Substitutions in an antibody Fv against a Vibrio IclR family transcriptional regulator

The target, from a Vibrio IclR family transcriptional regulator: MRSQVGDRLPLAATGVGKALMLDMPKMEWQRLISNQTILDVEQMMNRMDQYAKGGYSFDLEDNDDLVRCVAVPIRNKNGNIIAAISVTSIKDYMDDQRMKELIPIIQSYSEEISKQLN

The starting Fv: VH: EVQLVESGGDLVKPGGSLKLSCAASGFTFRVPVMSWVRQTPDKRLEWVATIYNNSIFIYYPDTVKGRFTISRDNAKNTLYLQMSSLKSEDTAMYYCTRMIFDFALLSLTLEYWGQGTSVTVSS VL: NIMMTQSPSSLAVSAGEKVTMNCKSSQSLLNGGTGVNYVAWYQQKPGQSPKLLIYWASTRASGVPDRFTGSGSGTDFTLTISSVQTEDLAVYYCHQEYSWPGYTFGGGTKLEIK

Computed backbone of the complex, before any changes:
């Protein structure tokens, strides 16, 4: 994971950020993604559609790292996204198959957290 | 407190079938990944099956693939192992295990083991 | 498949002695990003089910006495009991967690107390 002291990563550039965006209108996705000049807007919009349907997000190559991330939203009793949780590892340990397998695990923990908030 | 109580172990003949159950209590059963691990008479430990919390991701080693079926009923807090076409090599103590997942270091560890149920496959 | 090889297969020592047993994997179990080695050790006392003793190669599970120390990195791992006690009579298994949800165990090291 790469960051500098005092840095704030843009919302659309991280797995956690994309998990926080899932319920936004597509126009808001496009606005936030377009502000990130290093992102392929069409590709990321297609991914956001998949993420919103599945209730998760990935960080694959958004920051030009070997680091990958799987994130899911945490919802309050009203169904609103209030936070996100994630797992992060290097590509060699967290390949495409493992990323898919992590979704149901992380979603179950998110659901348990949501129940405790009620 | 956490409990995993296996049952259904028996003496069966080769080619026979048997269904093992594992009753879970003391934790939210629908959350963890669950596994079966067996211990053969020579004391070797062998992983037998893993089932994810959603029952979609299911894995077996080649030694039992096609003969064993792991399943779970999250409403009844019960893990199952359906065994068919049993062989003498399947003779073992079968343990139900609960996995513990670590978010920070991304590990899935066989953390809690039941007491086991004994399966003997003999003519 | 990741093979795990333990040595020795058995050993006998007197109470109070230091014991070292070894575990070798057929490939590296190190996550180069975190520095974690995905190795666990289990203790199985006679008539009991296995209990988790060490995870991540060197972290003691809850309630495990200080005399148990795990070490090693990459492919070579060691469990050390600094001063063996009579209740340590058990078979000790190493286990890789790198390739989960599939798992492999070493063949075990049987510890006897004279």
């Amino acid at each position: 994971m790469r960051s500098q002291v005092g840095d704030r990563l843009p919302l659309a550039a991280t797995g956690v950020g994309k998990a926080l965006m899932l319920d936004m209108p597509k126009m808001e996705w496009q606005r936030l993604i377009s502000n990130q000049t290093i992102l392929d807007v069409e590709q990321m919009m297609n991914r956001m559609d998949q993420y919103a349907k599945g209730g998760y997000s990935f960080d694959l190559e958004d920051n030009d790292d070997l680091v990958r991330c799987v994130a899911v939203p945490i919802r309050n009793k009203n169904g609103n996204i209030i936070a996100a949780i994630s797992v992060t590892s290097i590509k060699d340990y967290m390949d495409d198959q493992r990323m898919k397998e992590l979704i149901p695990i992380i979603q179950s923990y998110s659901e348990e957290i949501s129940k405790q908030l009620n | 407190e956490v409990q995993l109580v296996e049952s259904g172990g028996d003496l069966v003949k080769p080619g026979g079938s048997l269904k093992l159950s594992c009753a879970a209590s003391g934790f939210t059963f629908r959350v963890p990944v669950m596994s079966w691990v067996r211990q053969t008479p020579d004391k070797r430990l062998e992983w037998v099956a893993t089932i994810y919390n959603n029952s979609i991701f299911i894995y077996y080693p080649d030694t039992v693939k096609g003969r064993f079926t792991i399943s779970r009923d999250n409403a009844k807090n019960t893990l199952y192992l359906q065994m068919s076409s049993l062989k003498s090599e399947d003779t073992a103590m079968y343990y139900c295990t609960r996995m513990i997942f670590d978010f920070a270091l991304l590990s899935l560890t066989l953390e809690y083991w039941g007491q086991g149920t004994s399966v003997t496959v003999s003519s | 498949n990741i093979m795990m090889t333990q040595s020795p297969s058995s050993l006998a020592v007197s109470a109070g002695e230091k014991v070292t047993m070894n575990c070798k994997s057929s490939q590296s179990l190190l996550n180069g990003g975190t520095g974690v080695n995905y190795v666990a050790w289990y203790q199985q006392k006679p008539g009991q089910s296995p209990k988790l003793l060490i995870y991540w190669a060197s972290t003691r599970a809850s309630g495990v006495p200080d005399r148990f120390t795990g070490s090693g990195s990459g492919t070579d791992f060691t469990l050390t009991i600094s001063s063996v006690q009579t209740e340590d009579l058990a078979v000790y298994y190493c286990h890789q967690e790198y390739s989960w949800p599939g798992y492999t165990f070493g063949g075990g090291t049987k510890l006897e107390i004279k």

The site comprised a helical stretch of the target from Q97 to K115, a strand from I85 to I90 and the loop around Y93. The heavy chain covered the helix and reached the strand, while the light chain gathered around Y93 and R98. Binder residues carry H: or L: for heavy or light and are numbered sequentially along each chain; unprefixed residues are the target's. All structures and binding effects here were predicted, not measured.

The first variant was H:N54->F, in CDR-H2, where the asparagine rested against P104. With it in place, predicted binding fell sharply. No reliable pose emerged, and a plausible reading is that a phenyl ring was too bulky so close to the helix.

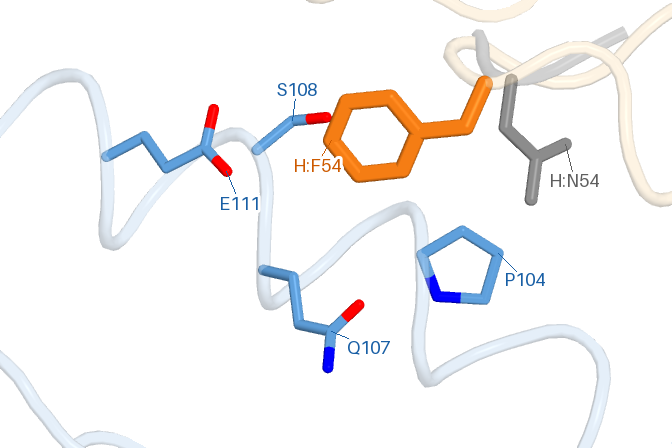
H:N54->F near target P104, Q107, S108 and E111, with the old side chain gray, the new one orange and target residues blue. Only one of the repeated predictions is pictured each time, with dashes for its possible hydrogen bonds; some don't hold up in repeat predictions, and the text doesn't count them.

In CDR-H1, H:V31->A shortened a valine that touched Y109 and E112. The variant was predicted to bind about as well as the starting design and was not kept. Alanine made no lasting contact and the H:R30 salt bridge to E112 disappeared, but H:P32 picked up I105, perhaps compensating.

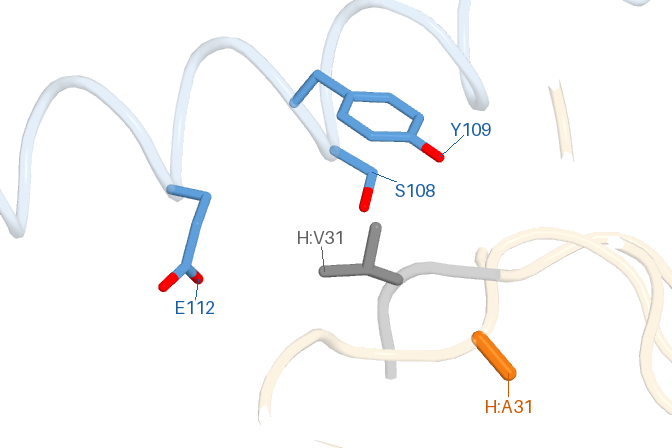
H:V31->A with target S108, Y109 and E112.

Next came H:Y52->H/H:L106->Y. The CDR-H2 tyrosine lay against E101 and I105, while the CDR-H3 leucine sat among V87, S89, Y93 and L102, its backbone hydrogen-bonded to Y93. Modelled binding was far weaker than that of the running best, and the complex could not be placed with confidence. Tyrosine may have overfilled the leucine's space, though the histidine could also have been responsible.

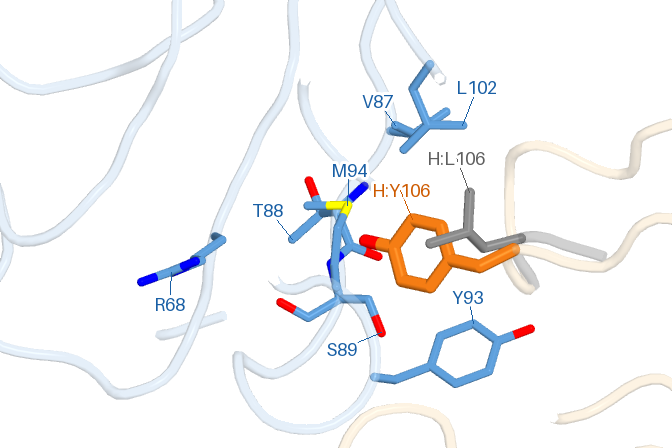
H:L106->Y laid onto the earlier design's pose, among target V87, S89, Y93, M94 and L102.

L:W100->Y altered a CDR-L3 tryptophan that hydrogen-bonded to Y93, touched R98 and L102, and made a backbone hydrogen bond to R98. The result was predicted to be about as tight a binder as the running best, which stayed in place. Tyrosine kept the R98 interactions and gave up Y93 and L102, suggesting that those contacts were dispensable here.

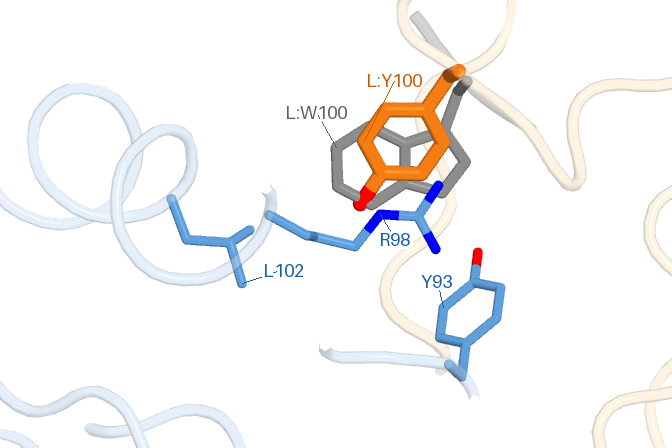
L:W100->Y with target Y93, R98 and L102.

H:Y52->M/H:N53->T replaced the tyrosine over E101 and I105 along with an asparagine that hydrogen-bonded to S108 and the P104 backbone. The target was expected to find this an essentially unchanged partner, so it was set aside. Methionine covered the same residues as tyrosine, and threonine kept the P104 bond while leaning on S108. An aromatic ring at H:52 thus appeared optional.

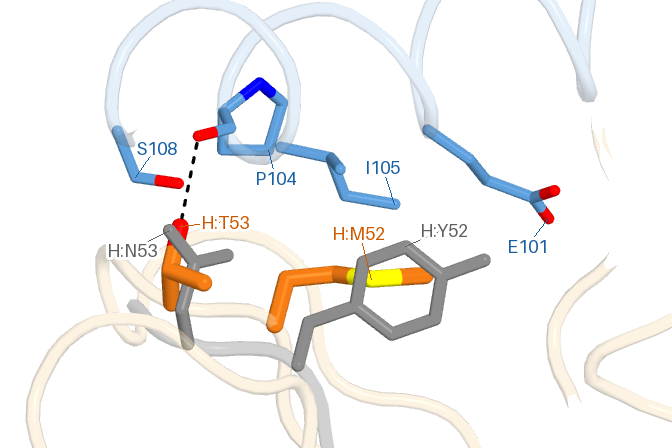
H:Y52->M/H:N53->T with target E101, P104, I105 and S108.

H:R30->M/H:Y52->K again changed that tyrosine, this time with the CDR-H1 arginine that paired with E112 near the like-charged K115. With both in place, computed binding fell steeply and no dependable pose remained. Lysine might seem a match for E101, but it would also put a charge against nonpolar I105. That is a possible cause, although the substitutions were not separated.

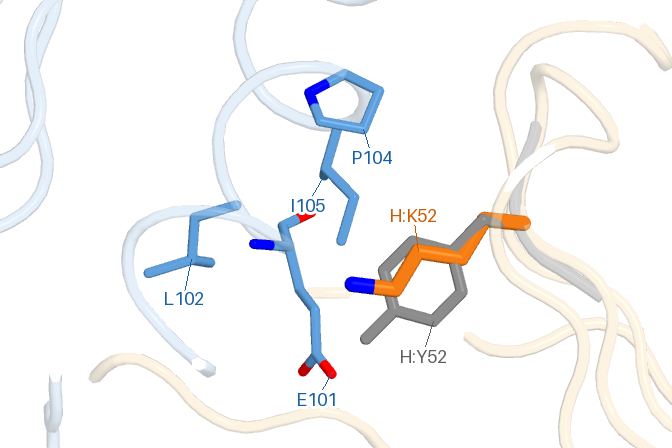
H:Y52->K laid onto the earlier design's pose, beside target E101, L102, P104 and I105.

H:N53->P took away the asparagine that bonded to S108 and the P104 backbone. This variant was predicted to bind the target better and became the running best. Proline nestled against I105 and S108, while CDR-H1 gained hydrogen bonds from H:T28 to E112 and from the H:V31 backbone to S108. The compact, rigid ring probably suited the helix surface and helped seat the neighboring loop.

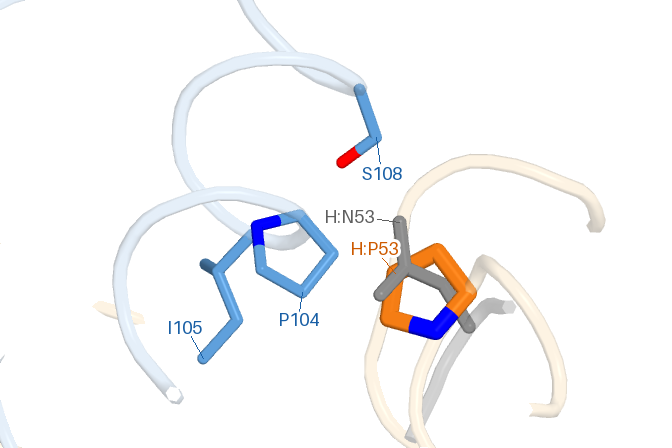
H:N53->P with target P104, I105 and S108.

H:P53->I/H:F103->N exchanged that proline and a CDR-H3 phenylalanine lying against I85, V87, I106 and Y109. Predicted binding was much weaker than that of the running best, with no trustworthy pose. A small polar amide would be a poor filler for such a hydrophobic patch, but losing the proline may have contributed too.

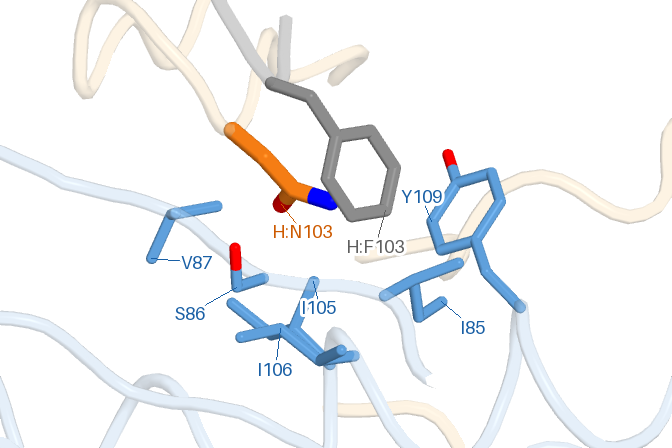
H:F103->N laid onto the earlier design's pose, among target I85, V87, I106 and Y109.

In H:L108->W/L:Y98->D, the CDR-H3 leucine had only grazed I105, and the CDR-L3 tyrosine had lain against Y93 with its backbone bonded to R98. The resulting Fv was modelled as a far looser binder, and its placement was uncertain. Tryptophan may have crowded the interface, or aspartate may have been unwelcome near Y93 and the acidic D92.

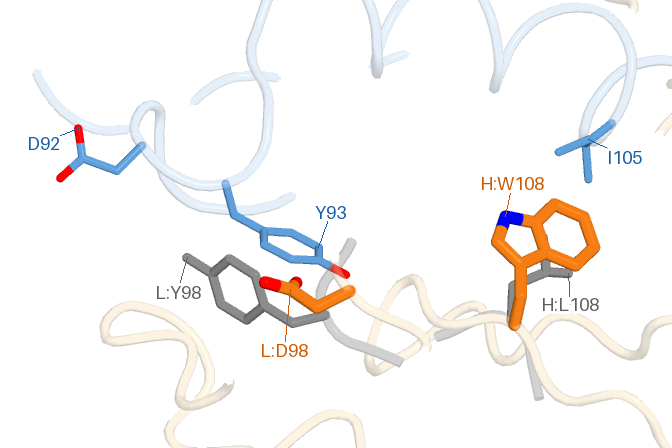
H:L108->W/L:Y98->D with target D92, Y93 and I105.

L:N31->D/L:Y98->L changed the same tyrosine and a CDR-L1 asparagine that hydrogen-bonded to S89. The target was predicted to find this a looser partner, and it was dropped. Leucine preserved the Y93 contact and the backbone bond to R98, whereas aspartate touched Y93 but lost S89. That pointed tentatively to the aspartate, which cannot donate a hydrogen bond as the amide can and brings a charge toward D92.

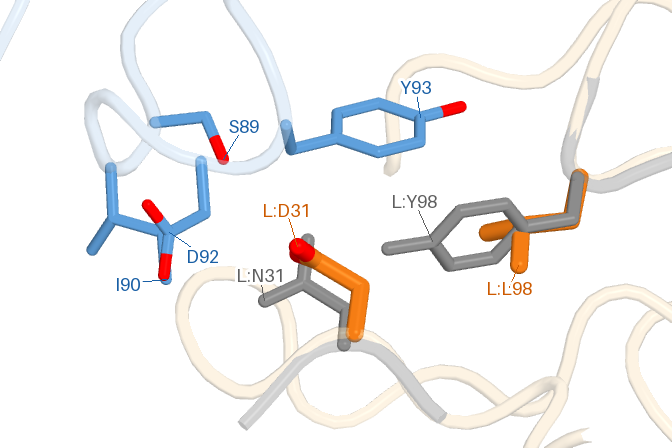
L:N31->D/L:Y98->L with target S89, I90, D92 and Y93.

H:F101->M/L:Y38->S replaced two aromatics: a CDR-H3 phenylalanine spanning V87, L102, I105 and Y109, and a CDR-L1 tyrosine against Y93. With these in place, predicted binding dropped heavily. Methionine reached only I105 and serine had no stable contact, while H:F103 lost I85 and L:N31 lost its bond to S89. Thinner hydrophobic packing was the likely cause, though the share of each substitution was unknown.

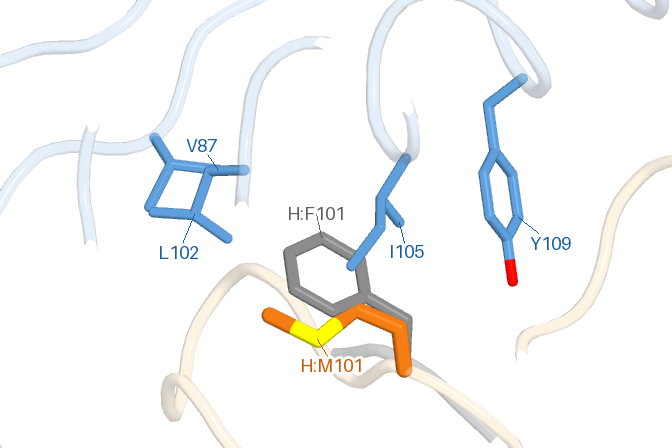
H:F101->M with target V87, L102, I105 and Y109.

H:F57->I/L:Y38->F altered the CDR-H2 ring lying over K100, E101 and P104 and removed the hydroxyl from the tyrosine beside Y93. The variant was expected to bind about as well as the running best and was not adopted. Isoleucine retained E101 and P104, and phenylalanine still met Y93, so neither the K100 contact nor the hydroxyl seemed essential.

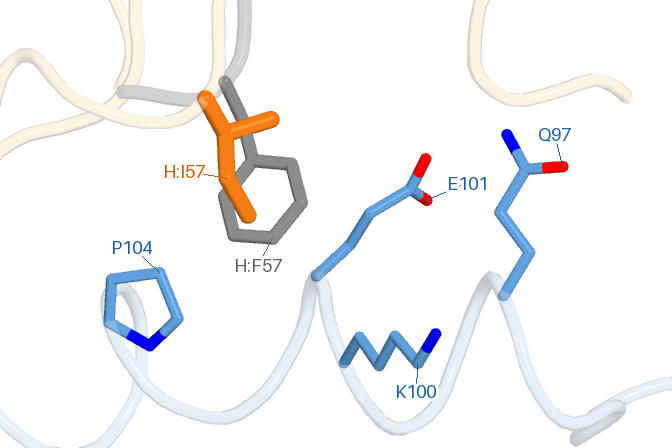
H:F57->I with target Q97, K100, E101 and P104.

H:R30->S/H:V31->I concerned the arginine, by then paired with both E111 and E112, and the valine against S108, Y109 and E112. Computed binding was on par with the running best, which was retained. Serine merely brushed S108, while isoleucine kept Y109, E112 and the backbone bond to S108. The salt bridges may have been worth little because they were exposed and offset by repulsion from K115.

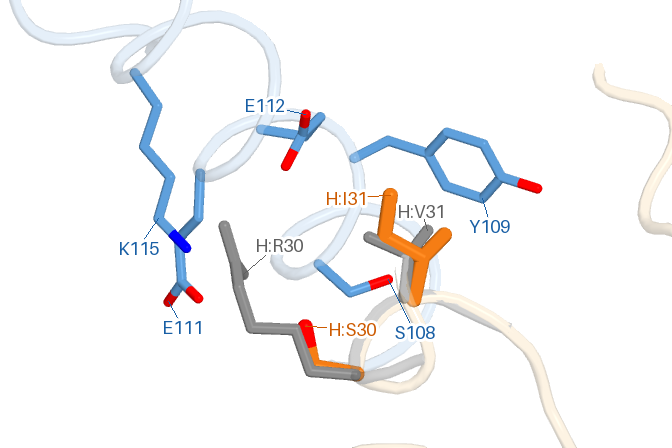
H:R30->S/H:V31->I with target S108, Y109, E111, E112 and K115.

H:Y59->H/L:T34->N changed a CDR-H2 tyrosine that touched and hydrogen-bonded to E101, plus a CDR-L1 threonine with no lasting target contact. The result was predicted to be a tighter binder and became the running best. Histidine kept the bond to E101, H:Y52 added its own, and H:I56 reached P104, while L:N34 stayed clear of the target. The smaller ring may have let CDR-H2 settle closer, but an indirect light-chain effect could not be excluded.

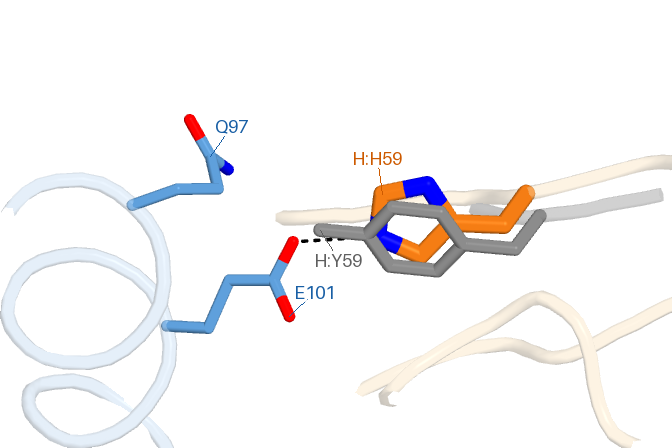
H:Y59->H with target Q97 and E101.

H:L106->V/L:P101->S trimmed the leucine, then touching V87, S89, Y93 and M94, and replaced a CDR-L3 proline that skimmed E101. The target was predicted to find this a tighter partner, and both substitutions were carried forward. Valine kept the backbone bond to Y93 and sat against Y93 and L102, H:L108 closed onto I105, and serine made no persistent contact. A smaller residue may have fitted better, consistent with the earlier tyrosine variant, though removing the proline could also have mattered.

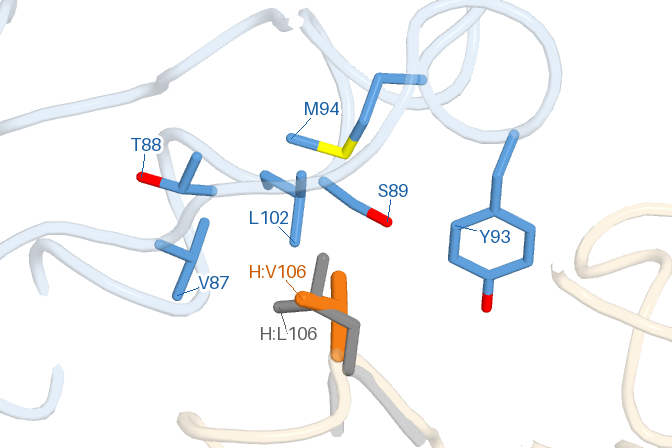
H:L106->V with target V87, S89, Y93, M94 and L102.

H:R30->T/L:Y38->I removed the arginine facing E111 and E112 and the ring against Y93. With these in place, modelled binding stayed level, and the running best stood. Threonine only grazed S108 and isoleucine only grazed Y93, while H:T28 bonded to E112 and H:V106 reached V87. This tolerance at L:38 hinted that H:F101->M had been the costlier half of the earlier pair, although serine is smaller and more polar than isoleucine.

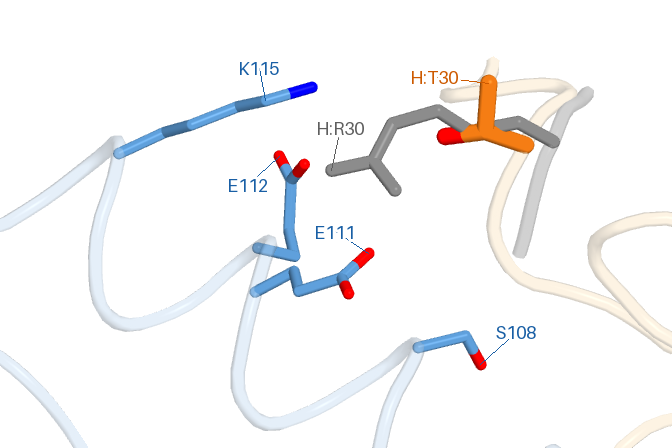
H:R30->T with target S108, E111, E112 and K115.

H:R30->S/H:F57->I combined removal of the same salt bridges with replacement of the ring over K100, E101 and P104. This variant was predicted to bind about equally well and was not kept. Serine lightly touched S108 and K115, and isoleucine again held E101 and P104, supporting the view that both positions were permissive.

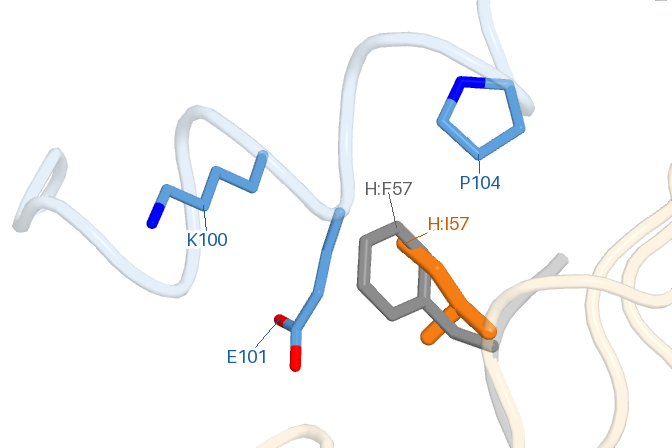
H:F57->I with target K100, E101 and P104.

The best design overall carried H:N53->P/H:Y59->H/H:L106->V/L:T34->N/L:P101->S. It was predicted to bind far better than the starting Fv, with a confidently modelled interface.

Its sequences: VH: EVQLVESGGDLVKPGGSLKLSCAASGFTFRVPVMSWVRQTPDKRLEWVATIYPNSIFIHYPDTVKGRFTISRDNAKNTLYLQMSSLKSEDTAMYYCTRMIFDFALVSLTLEYWGQGTSVTVSS VL: NIMMTQSPSSLAVSAGEKVTMNCKSSQSLLNGGNGVNYVAWYQQKPGQSPKLLIYWASTRASGVPDRFTGSGSGTDFTLTISSVQTEDLAVYYCHQEYSWSGYTFGGGTKLEIK

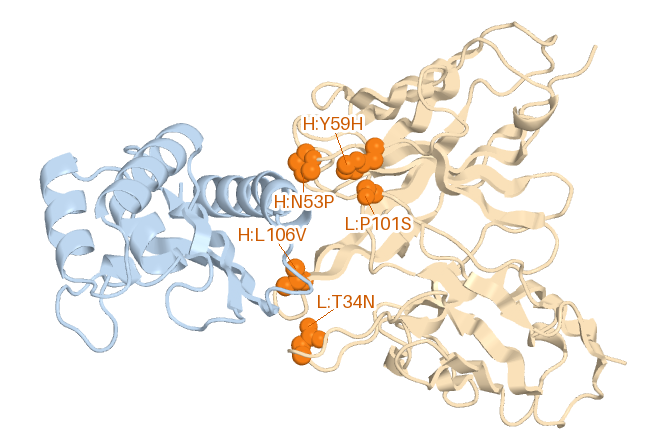
The whole final complex, with the target pale blue, the binder pale orange and side chains that differ from the start as orange spheres.

For this target, the predictions favored keeping large aromatics at H:101 and H:103, over the hydrophobic surface of I85, V87, L102, I105, I106 and Y109, although neither was changed alone. Along the helix they favored proline at H:53, the only gain traced to a single substitution, with tyrosine or methionine at H:52 and a hydrogen-bonding histidine at H:59 facing E101. Around Y93 they favored a compact aliphatic residue at H:106, a neutral amide at L:31 for S89, and hydrophobic side chains at L:98 and L:100 with backbone bonds to R98. H:30, H:31, H:57 and L:38 accepted several side chains, and the salt bridges to E111 and E112 appeared optional.

The clearest thing to avoid was phenylalanine at H:54. On the less certain evidence of paired substitutions, the predictions also disfavored extra bulk at H:106 or H:108, histidine or lysine at H:52, aspartate near D92 and Y93, and smaller or polar replacements for the CDR-H3 phenylalanines.